Client: The target is a primosomal replication protein PriB/PriC domain protein from Gammaproteobacteria.

Target sequence: MALTAQQMVDKYLEAEVAVLDGRSVTFGGRTLTMENLAEIRAGRVEWERRLAAERARVAGQPSGFSLADFL

Starting antibody Fv, numbered sequentially along each chain: VH: EVQLVESGGGVVQPGRSLRLSCAASGFTLSDYSMHWVRQAPGKGLEWVAVITRGRGNKYYADSVKGRFTISRDNSKSTLYLQMNNLRAEDTAVYYCARELGGSSDDFSPSGWSMAYWGQGTLVTVSS VL: QSVLTQPPSVSAAPGQKVTISCSGSSSNTVIPFVSWYQQLPGTAPKLLIYDNSKRASGIPDRFSGSKSGTSATLGITGLQTGDEADYYCGTLEVSLSRYVFGGGTKLTVL

Modelled complex:
């Protein structure tokens, strides 16, 4: 079953909090721990980027603009 | 039944050290993430530090990193905050707090929500 | 700098309703697991809402929480003079492994 970008961000956030608390988490058939924190963060950042792009398209903003273009 | 009682506050000169204690009862200290939060007079809440459940990973606010150390002694059920090189801006009431987690069957990701708080202990750093 | 922005104050008469907003900055657009705390004058903070919308034990249902995007809202209906307090939002800033509080909102019941 496909998850939305927001749902993926939420799953990565849950995993990140769990490993920060010193626990392990099962994610995508793998057991992740504090040793995997960088990978978990990279996944969250990627899905946050996808979510932001989705929101820009819904709001009618052209992709390719950045915050620097508006300042 | 859950009780947290801070102690060790007082008036100290800048550059000096002070150790705060938080006596915990009604729960096993290492089963919960424990926090220090401070509030300068007339100001808002500022999170200071956490020691997480279990192994006890430690994280600090940037404003205290390198100067403050959170620790606990599970046999004494006591949380500590060692404060070195104190500055005037460290003047505040210091609270210890426990995360929501633990005994609730309706436990969800708390995000370090702090459900139990002590009464606070005042630290004044005066020059 | 607070990464969570709250209005400095709100006011309303007894029996009225208010909302208090809590917004993340652009550098911290994700505000997961938002909590709300009440601090009555001279007392320690008290947890009202956790996990965005769940009431803590013993908190009456006239207190409610919600989250939309990068913003969270505390709602209080049926205002009482005893609700006059400071209100703080809080969240785990996960990327920096730290907890942050908003700057606080003073609620005055007139």
């Amino acid at each position: 079953m496909a998850l939305t970008a927001q749902q993926m961000v939420d799953k990565y956030l849950e995993a990140e909090v769990a490993v920060l608390d010193g626990r392990s988490v099962t994610f995508g058939g793998r057991t992740l721990t504090m040793e995997n924190l960088a990978e978990i963060r990279a996944g969250r950042v990627e899905w946050e980027r996808r979510l932001a792009a989705e929101r820009a398209r819904v709001a009618g903003q052209p992709s390719g603009f950045s915050l620097a273009d508006f300042l | 039944e859950v009780q947290l009682v801070e102690s060790g506050g007082g008036v100290v000169q800048p550059g000096r050290s002070l150790r705060l204690s938080c006596a915990a009862s009604g729960f096993t200290l290492s089963d919960y993430s424990m926090h220090w939060v401070r509030q300068a007079p007339g100001k808002g809440l500022e999170w200071v530090a956490v020691i997480t459940r279990g192994r006890g990973n430690k994280y600090y606010a940037d404003s205290v990193k390198g100067r403050f150390t959170i620790s606990r002694d599970n046999s004494k059920s006591t949380l500590y905050l060692q404060m070195n090189n104190l500055r005037a801006e460290d003047t505040a009431v210091y609270y210890c707090a426990r995360e929501l987690g633990g005994s609730s069957d309706d436990f969800s990701p708390s995000g370090w929500s702090m459900a139990y708080w002590g009464q606070g202990t005042l630290v004044t750093v005066s020059s | 700098q607070s990464v969570l922005t709250q209005p400095p104050s709100v006011s309303a008469a007894p029996g009225q309703k208010v909302t208090i907003s809590c917004s993340g900055s652009s550098s911290n657009t994700v505000i997961p697991f938002v909590s709300w705390y009440q601090q009555l004058p001279g007392t320690a903070p008290k947890l009202l809402i956790y996990d965005n919308s769940k009431r803590a034990s013993g908190i009456p249902d006239r207190f409610s929480g919600s989250k939309s995007g990068t913003s969270a809202t505390l709602g209080i209906t049926g205002l009482q003079t005893g609700d006059e307090a400071d209100y703080y939002c809080g969240t785990l800033e996960v990327s920096l492994s730290r907890y942050v509080f908003g700057g606080g909102t003073k609620l005055t019941v007139l």

Consultant: All structures and binding effects here come from computation, not measurement.

Client: What does VH Tyr59Val do?

Consultant: It is predicted to improve binding and becomes the incumbent. The starting design has no reliable pose, and this smaller CDR-H2 side chain makes no lasting target contact, so the contacts leave the gain unexplained.

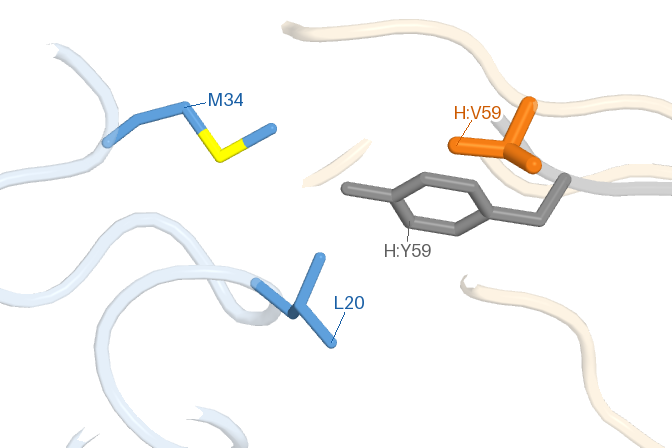
VH Tyr59Val near target Leu20 and Met34, with the old side chain gray, the new one orange and target residues blue. Each close-up shows one of several predicted models, with close polar atoms joined by dashes; only those that persist from model to model count as bonds in the text.

Client: And VH Gly102Glu/Pro109His, in CDR-H3?

Consultant: Predicted binding is essentially unchanged, so the incumbent stays. Gly102 only grazes target Arg23, whereas glutamate forms a salt bridge with it. His109 rests against target Glu14, where proline had no stable contact. The cost of desolvating polar groups may offset these additions.

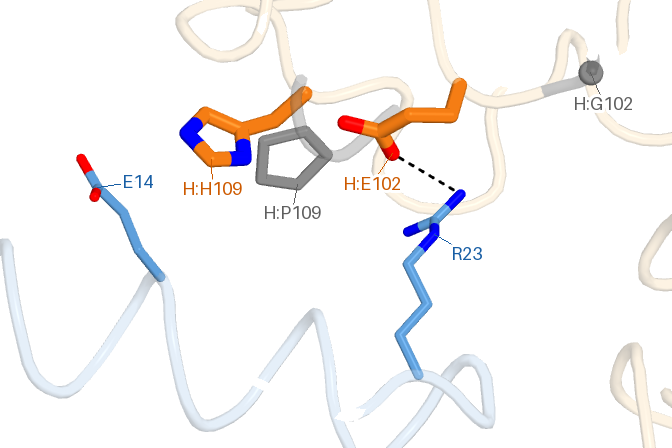
VH Gly102Glu/Pro109His with target Glu14 and Arg23, the old binder laid onto the new pose.

Client: What about VL Leu92Gly?

Consultant: That variant is predicted to bind far more weakly. Leu92, in CDR-L3, lies against target Val17 and Leu20, a hydrophobic patch on a helix. Glycine has no side chain to cover it, which probably explains why the pose becomes uncertain.

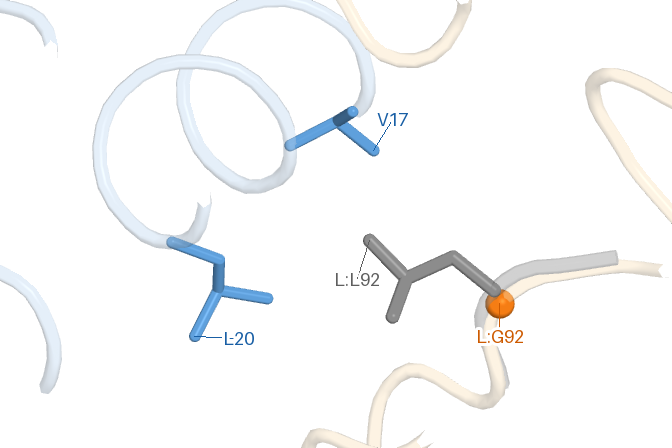
VL Leu92Gly laid onto the earlier pose, with target Val17 and Leu20.

Client: How does VL Ser97His fare?

Consultant: It is far inferior by the score. This CDR-L3 serine hydrogen-bonds to target Arg41, and with histidine no dependable pose emerges. A bulky ring may be unable to reproduce the small hydroxyl's geometry.

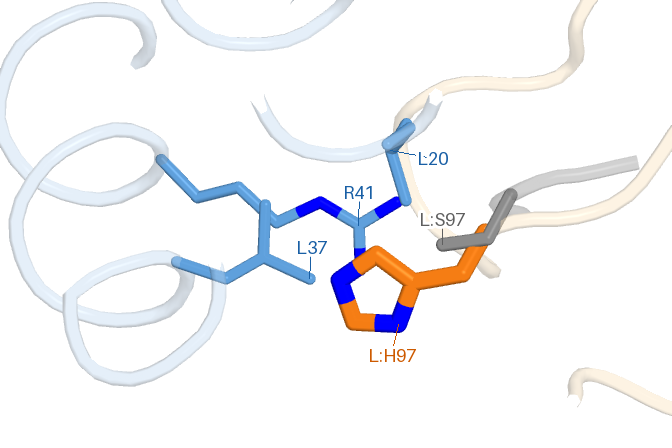
VL Ser97His with target Leu20, Leu37 and Arg41.

Client: And VL Leu92Lys?

Consultant: It is predicted to impair binding severely, with no trustworthy pose. Lysine is long enough, but brings a charge to where leucine meets target Val17 and Leu20. Taken with glycine, this suggests the site needs nonpolar bulk.

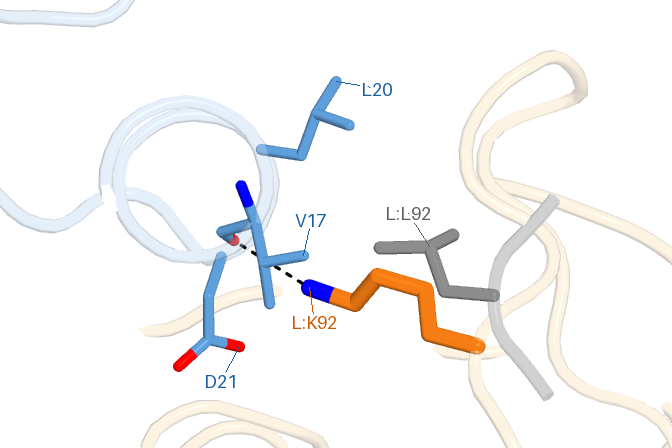
VL Leu92Lys with target Val17, Leu20 and Asp21.

Client: What happens with VH Arg53Asp/Gly101Glu?

Consultant: The pair is predicted to bind more weakly. Arg53, in CDR-H2, lies along target Asp21, Gly22 and Arg23, despite sharing the last one's charge, while Gly101 just brushes Arg23. Acids might seem to suit that arginine, but the variant cannot be placed reliably. Repulsion from Asp21 is plausible, though neither swap is isolated.

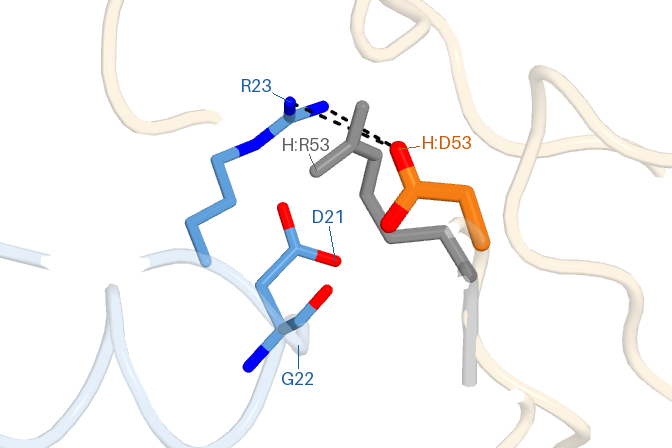
VH Arg53Asp with target Asp21, Gly22 and Arg23.

Client: What about VL Val30Thr/Phe33Tyr, in CDR-L1?

Consultant: This variant is superior by the score and takes over as incumbent. Val30 sits against target Leu13, whereas threonine only skims Leu13 and Glu48. The ring at 33 keeps target Val17 but loses Glu14. Added hydroxyls may suit a partly exposed edge, but the contacts don't account for the gain or show which swap matters.

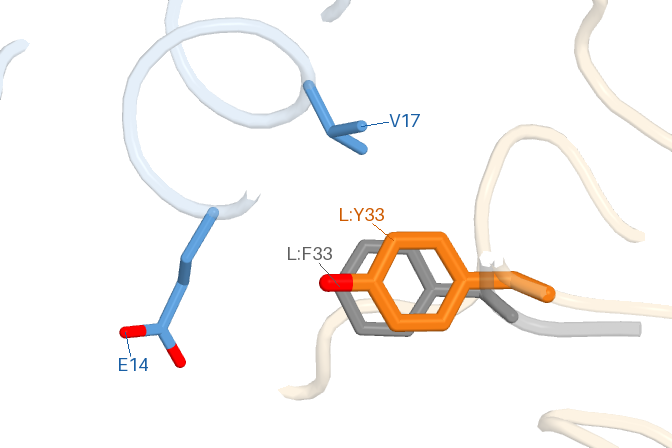
VL Phe33Tyr with target Glu14 and Val17.

Client: And VH Val59Tyr/Glu99Gln?

Consultant: Together they are predicted to impair binding. Tyrosine reaches target Leu20 and Met34, which valine does not. In CDR-H3, glutamine replaces a like-charge encounter with target Asp21 by a hydrogen bond. Both look favorable, but VH Arg53 loses its contact with target Gly22, hinting at a shifted fit.

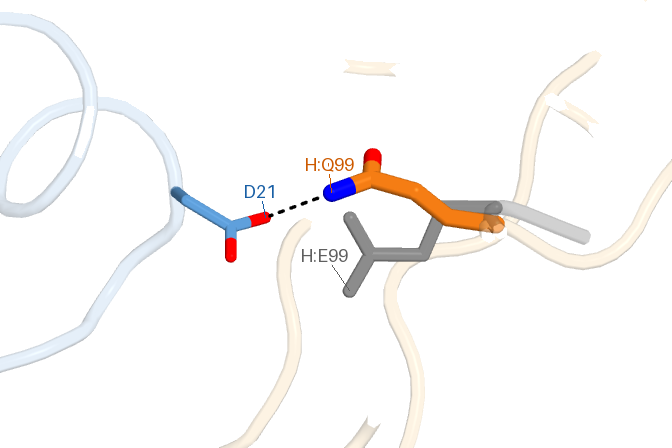
VH Glu99Gln with target Asp21.

Client: How about VH Glu99Gln/Gly101Ala?

Consultant: This one is inferior by the score. Gln99 again hydrogen-bonds to target Asp21, and Ala101 gives up glycine's faint contact with target Arg23. VL Thr30 settles against target Leu13, but VH Arg53 leaves Gly22 and VH Trp112 loses its hydrogen bond to Asp21. Glutamine is common to both setbacks and may disturb its neighbors, though it is never tested alone.

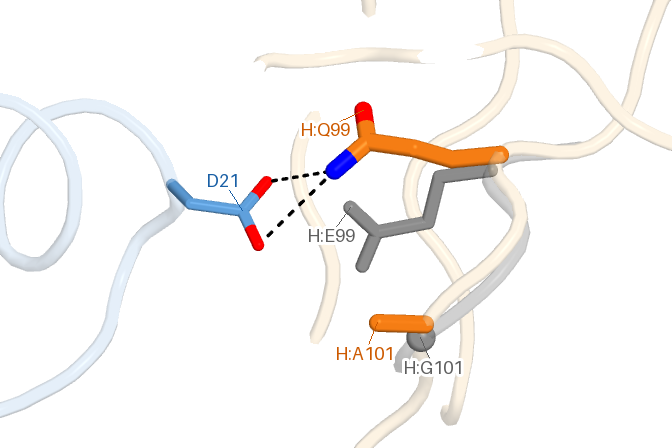
VH Glu99Gln/Gly101Ala with target Asp21.

Client: What does VH Ser33Glu do?

Consultant: It is predicted to bind much more weakly. This CDR-H1 serine hydrogen-bonds to target Asp21. Glutamate would put a larger, negative group against that carboxylate, a likely reason no convincing pose remains.

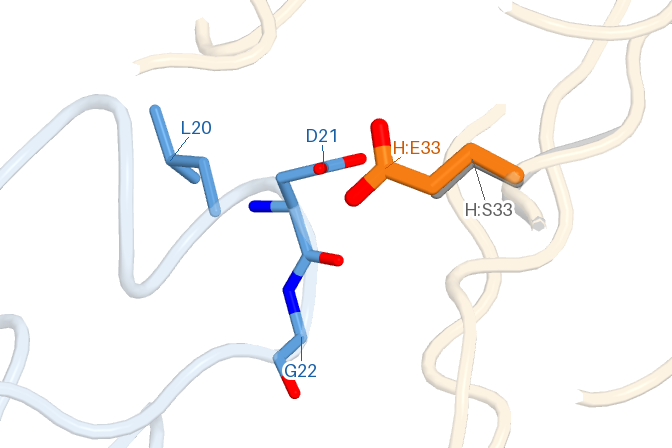
VH Ser33Glu laid onto the earlier pose, with target Leu20, Asp21 and Gly22.

Client: And VH Asn57Leu/VL Ser97Ala?

Consultant: The combination is far inferior by the score. In CDR-H2, Asn57 grazes target Met34, and leucine is similarly marginal against Leu20 and Met34. Ala97 nestles against target Leu20 but cannot hydrogen-bond to Arg41. I suspect the missing hydroxyl, although Leu57 may contribute.

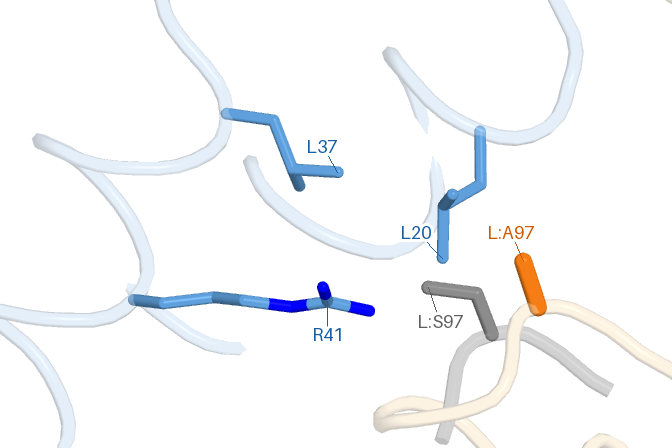
VL Ser97Ala with target Leu20, Leu37 and Arg41.

Client: What about VH Thr52Asn/VL Ser97Lys?

Consultant: These swaps are predicted to impair binding greatly, leaving the pose unresolved. Thr52, in CDR-H2, rests on target Asp21, and asparagine changes that shape. Lysine replaces the hydroxyl bonded to target Arg41 with a like charge. Either could hurt, but histidine, alanine and lysine at 97 all accompany large drops.

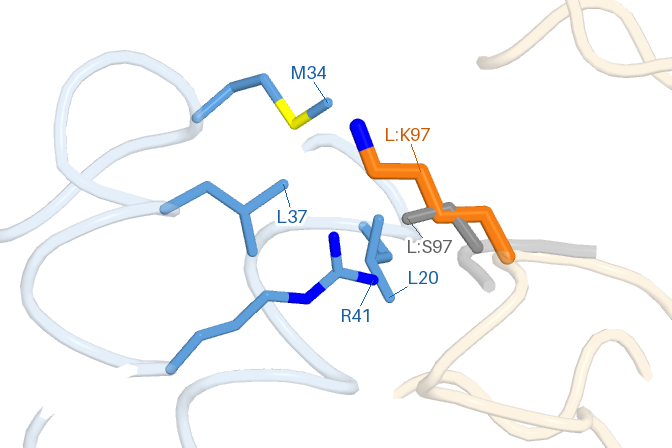
VL Ser97Lys with target Leu20, Met34, Leu37 and Arg41.

Client: How does VH Gly101Asn/VL Val94Trp do?

Consultant: It is predicted to bind far more weakly, and no credible pose is found. Gly101 has little contact with target Arg23 to lose. Val94, in CDR-L3, fits against target Leu13 and Glu16 while its backbone hydrogen-bonds to Arg41. Tryptophan may be too large to preserve that arrangement.

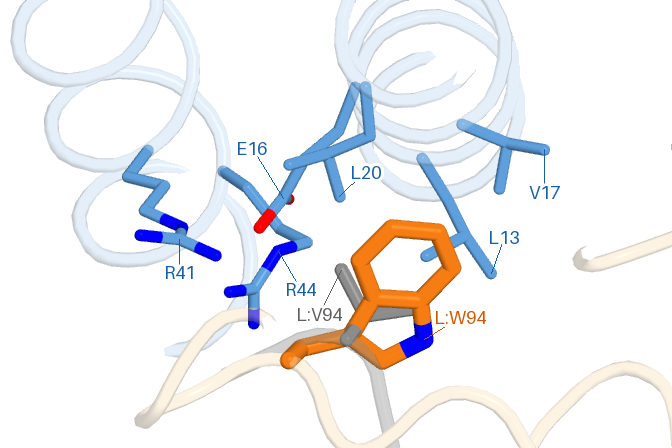
VL Val94Trp with target Leu13, Glu16, Val17, Leu20, Arg41 and Arg44.

Client: And VL Tyr33Phe/Val94Trp?

Consultant: It is much inferior by the score, again without a reliable pose. Tyr33 contacts target Val17, as phenylalanine did in an earlier incumbent. That makes crowding by tryptophan, at valine's seat against target Leu13 and Glu16, the likelier cause.

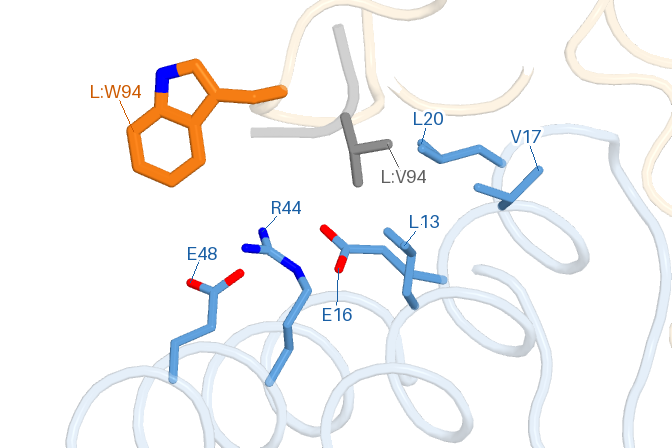
VL Val94Trp laid onto the earlier pose, with target Leu13, Glu16, Val17, Leu20, Arg44 and Glu48.

Client: What happens with VH Val59Tyr/Trp112Phe?

Consultant: The pair is predicted to bind more tightly and becomes the incumbent. Unlike valine, Tyr59 lies against target Leu20 and hydrogen-bonds to its backbone. In CDR-H3, Phe112 stays against target Asp21 but gives up tryptophan's hydrogen bond to it and contact with Leu20.

VH Arg53 trades its packing against target Asp21 and Gly22 for a salt bridge with Asp21, and VH Glu99 no longer crowds that charge. The VH Ser110 backbone hydrogen-bonds to target Arg23, and VL Tyr33 reaches target Glu14. The smaller ring may permit this reseating, but neither swap earns sole credit. Tyrosine at 59 also appears in less favored designs, so its value seems to depend on context.

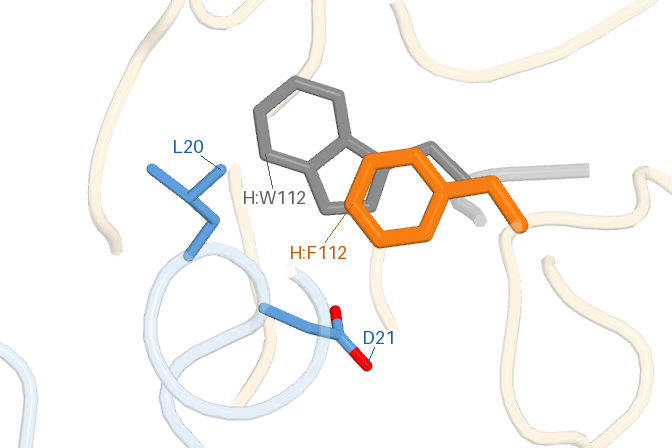
VH Trp112Phe with target Leu20 and Asp21.

Client: Which design is best overall?

Consultant: This incumbent, which carries VH Trp112Phe and VL Val30Thr/Phe33Tyr, with VH Tyr59 restored. It is predicted to bind far more tightly than the start, with moderate confidence in the interface.

Its sequence: VH: EVQLVESGGGVVQPGRSLRLSCAASGFTLSDYSMHWVRQAPGKGLEWVAVITRGRGNKYYADSVKGRFTISRDNSKSTLYLQMNNLRAEDTAVYYCARELGGSSDDFSPSGFSMAYWGQGTLVTVSS VL: QSVLTQPPSVSAAPGQKVTISCSGSSSNTTIPYVSWYQQLPGTAPKLLIYDNSKRASGIPDRFSGSKSGTSATLGITGLQTGDEADYYCGTLEVSLSRYVFGGGTKLTVL

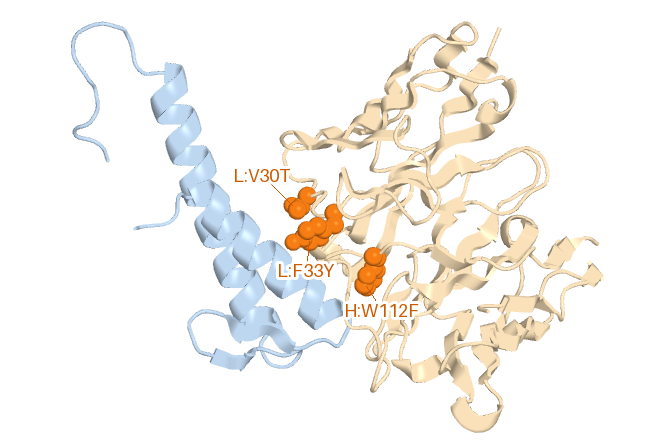
The final complex, with the target pale blue, the binder pale orange and side chains that differ from the start as orange spheres.

Client: So what does this target want?

Consultant: The predictions favor well-fitted, largely nonpolar cover for target Leu13, Val17 and Leu20, supplied by VL Thr30, Pro32, Tyr33, Leu92 and Val94. Target Arg41 is best met by a small hydroxyl at VL 97 and the backbone of VL 94. Around target Asp21, they favor a small donor at VH 33, a positive charge at VH 53, and packing from VH Thr52 and Phe112, with VH Tyr59 on neighboring Leu20.

They argue against glycine or lysine at VL 92, tryptophan at VL 94, replacing VL Ser97, and adding acids beside target Asp21. They also caution against judging a swap by a new salt bridge or hydrogen bond alone, since the surrounding contacts may shift with it.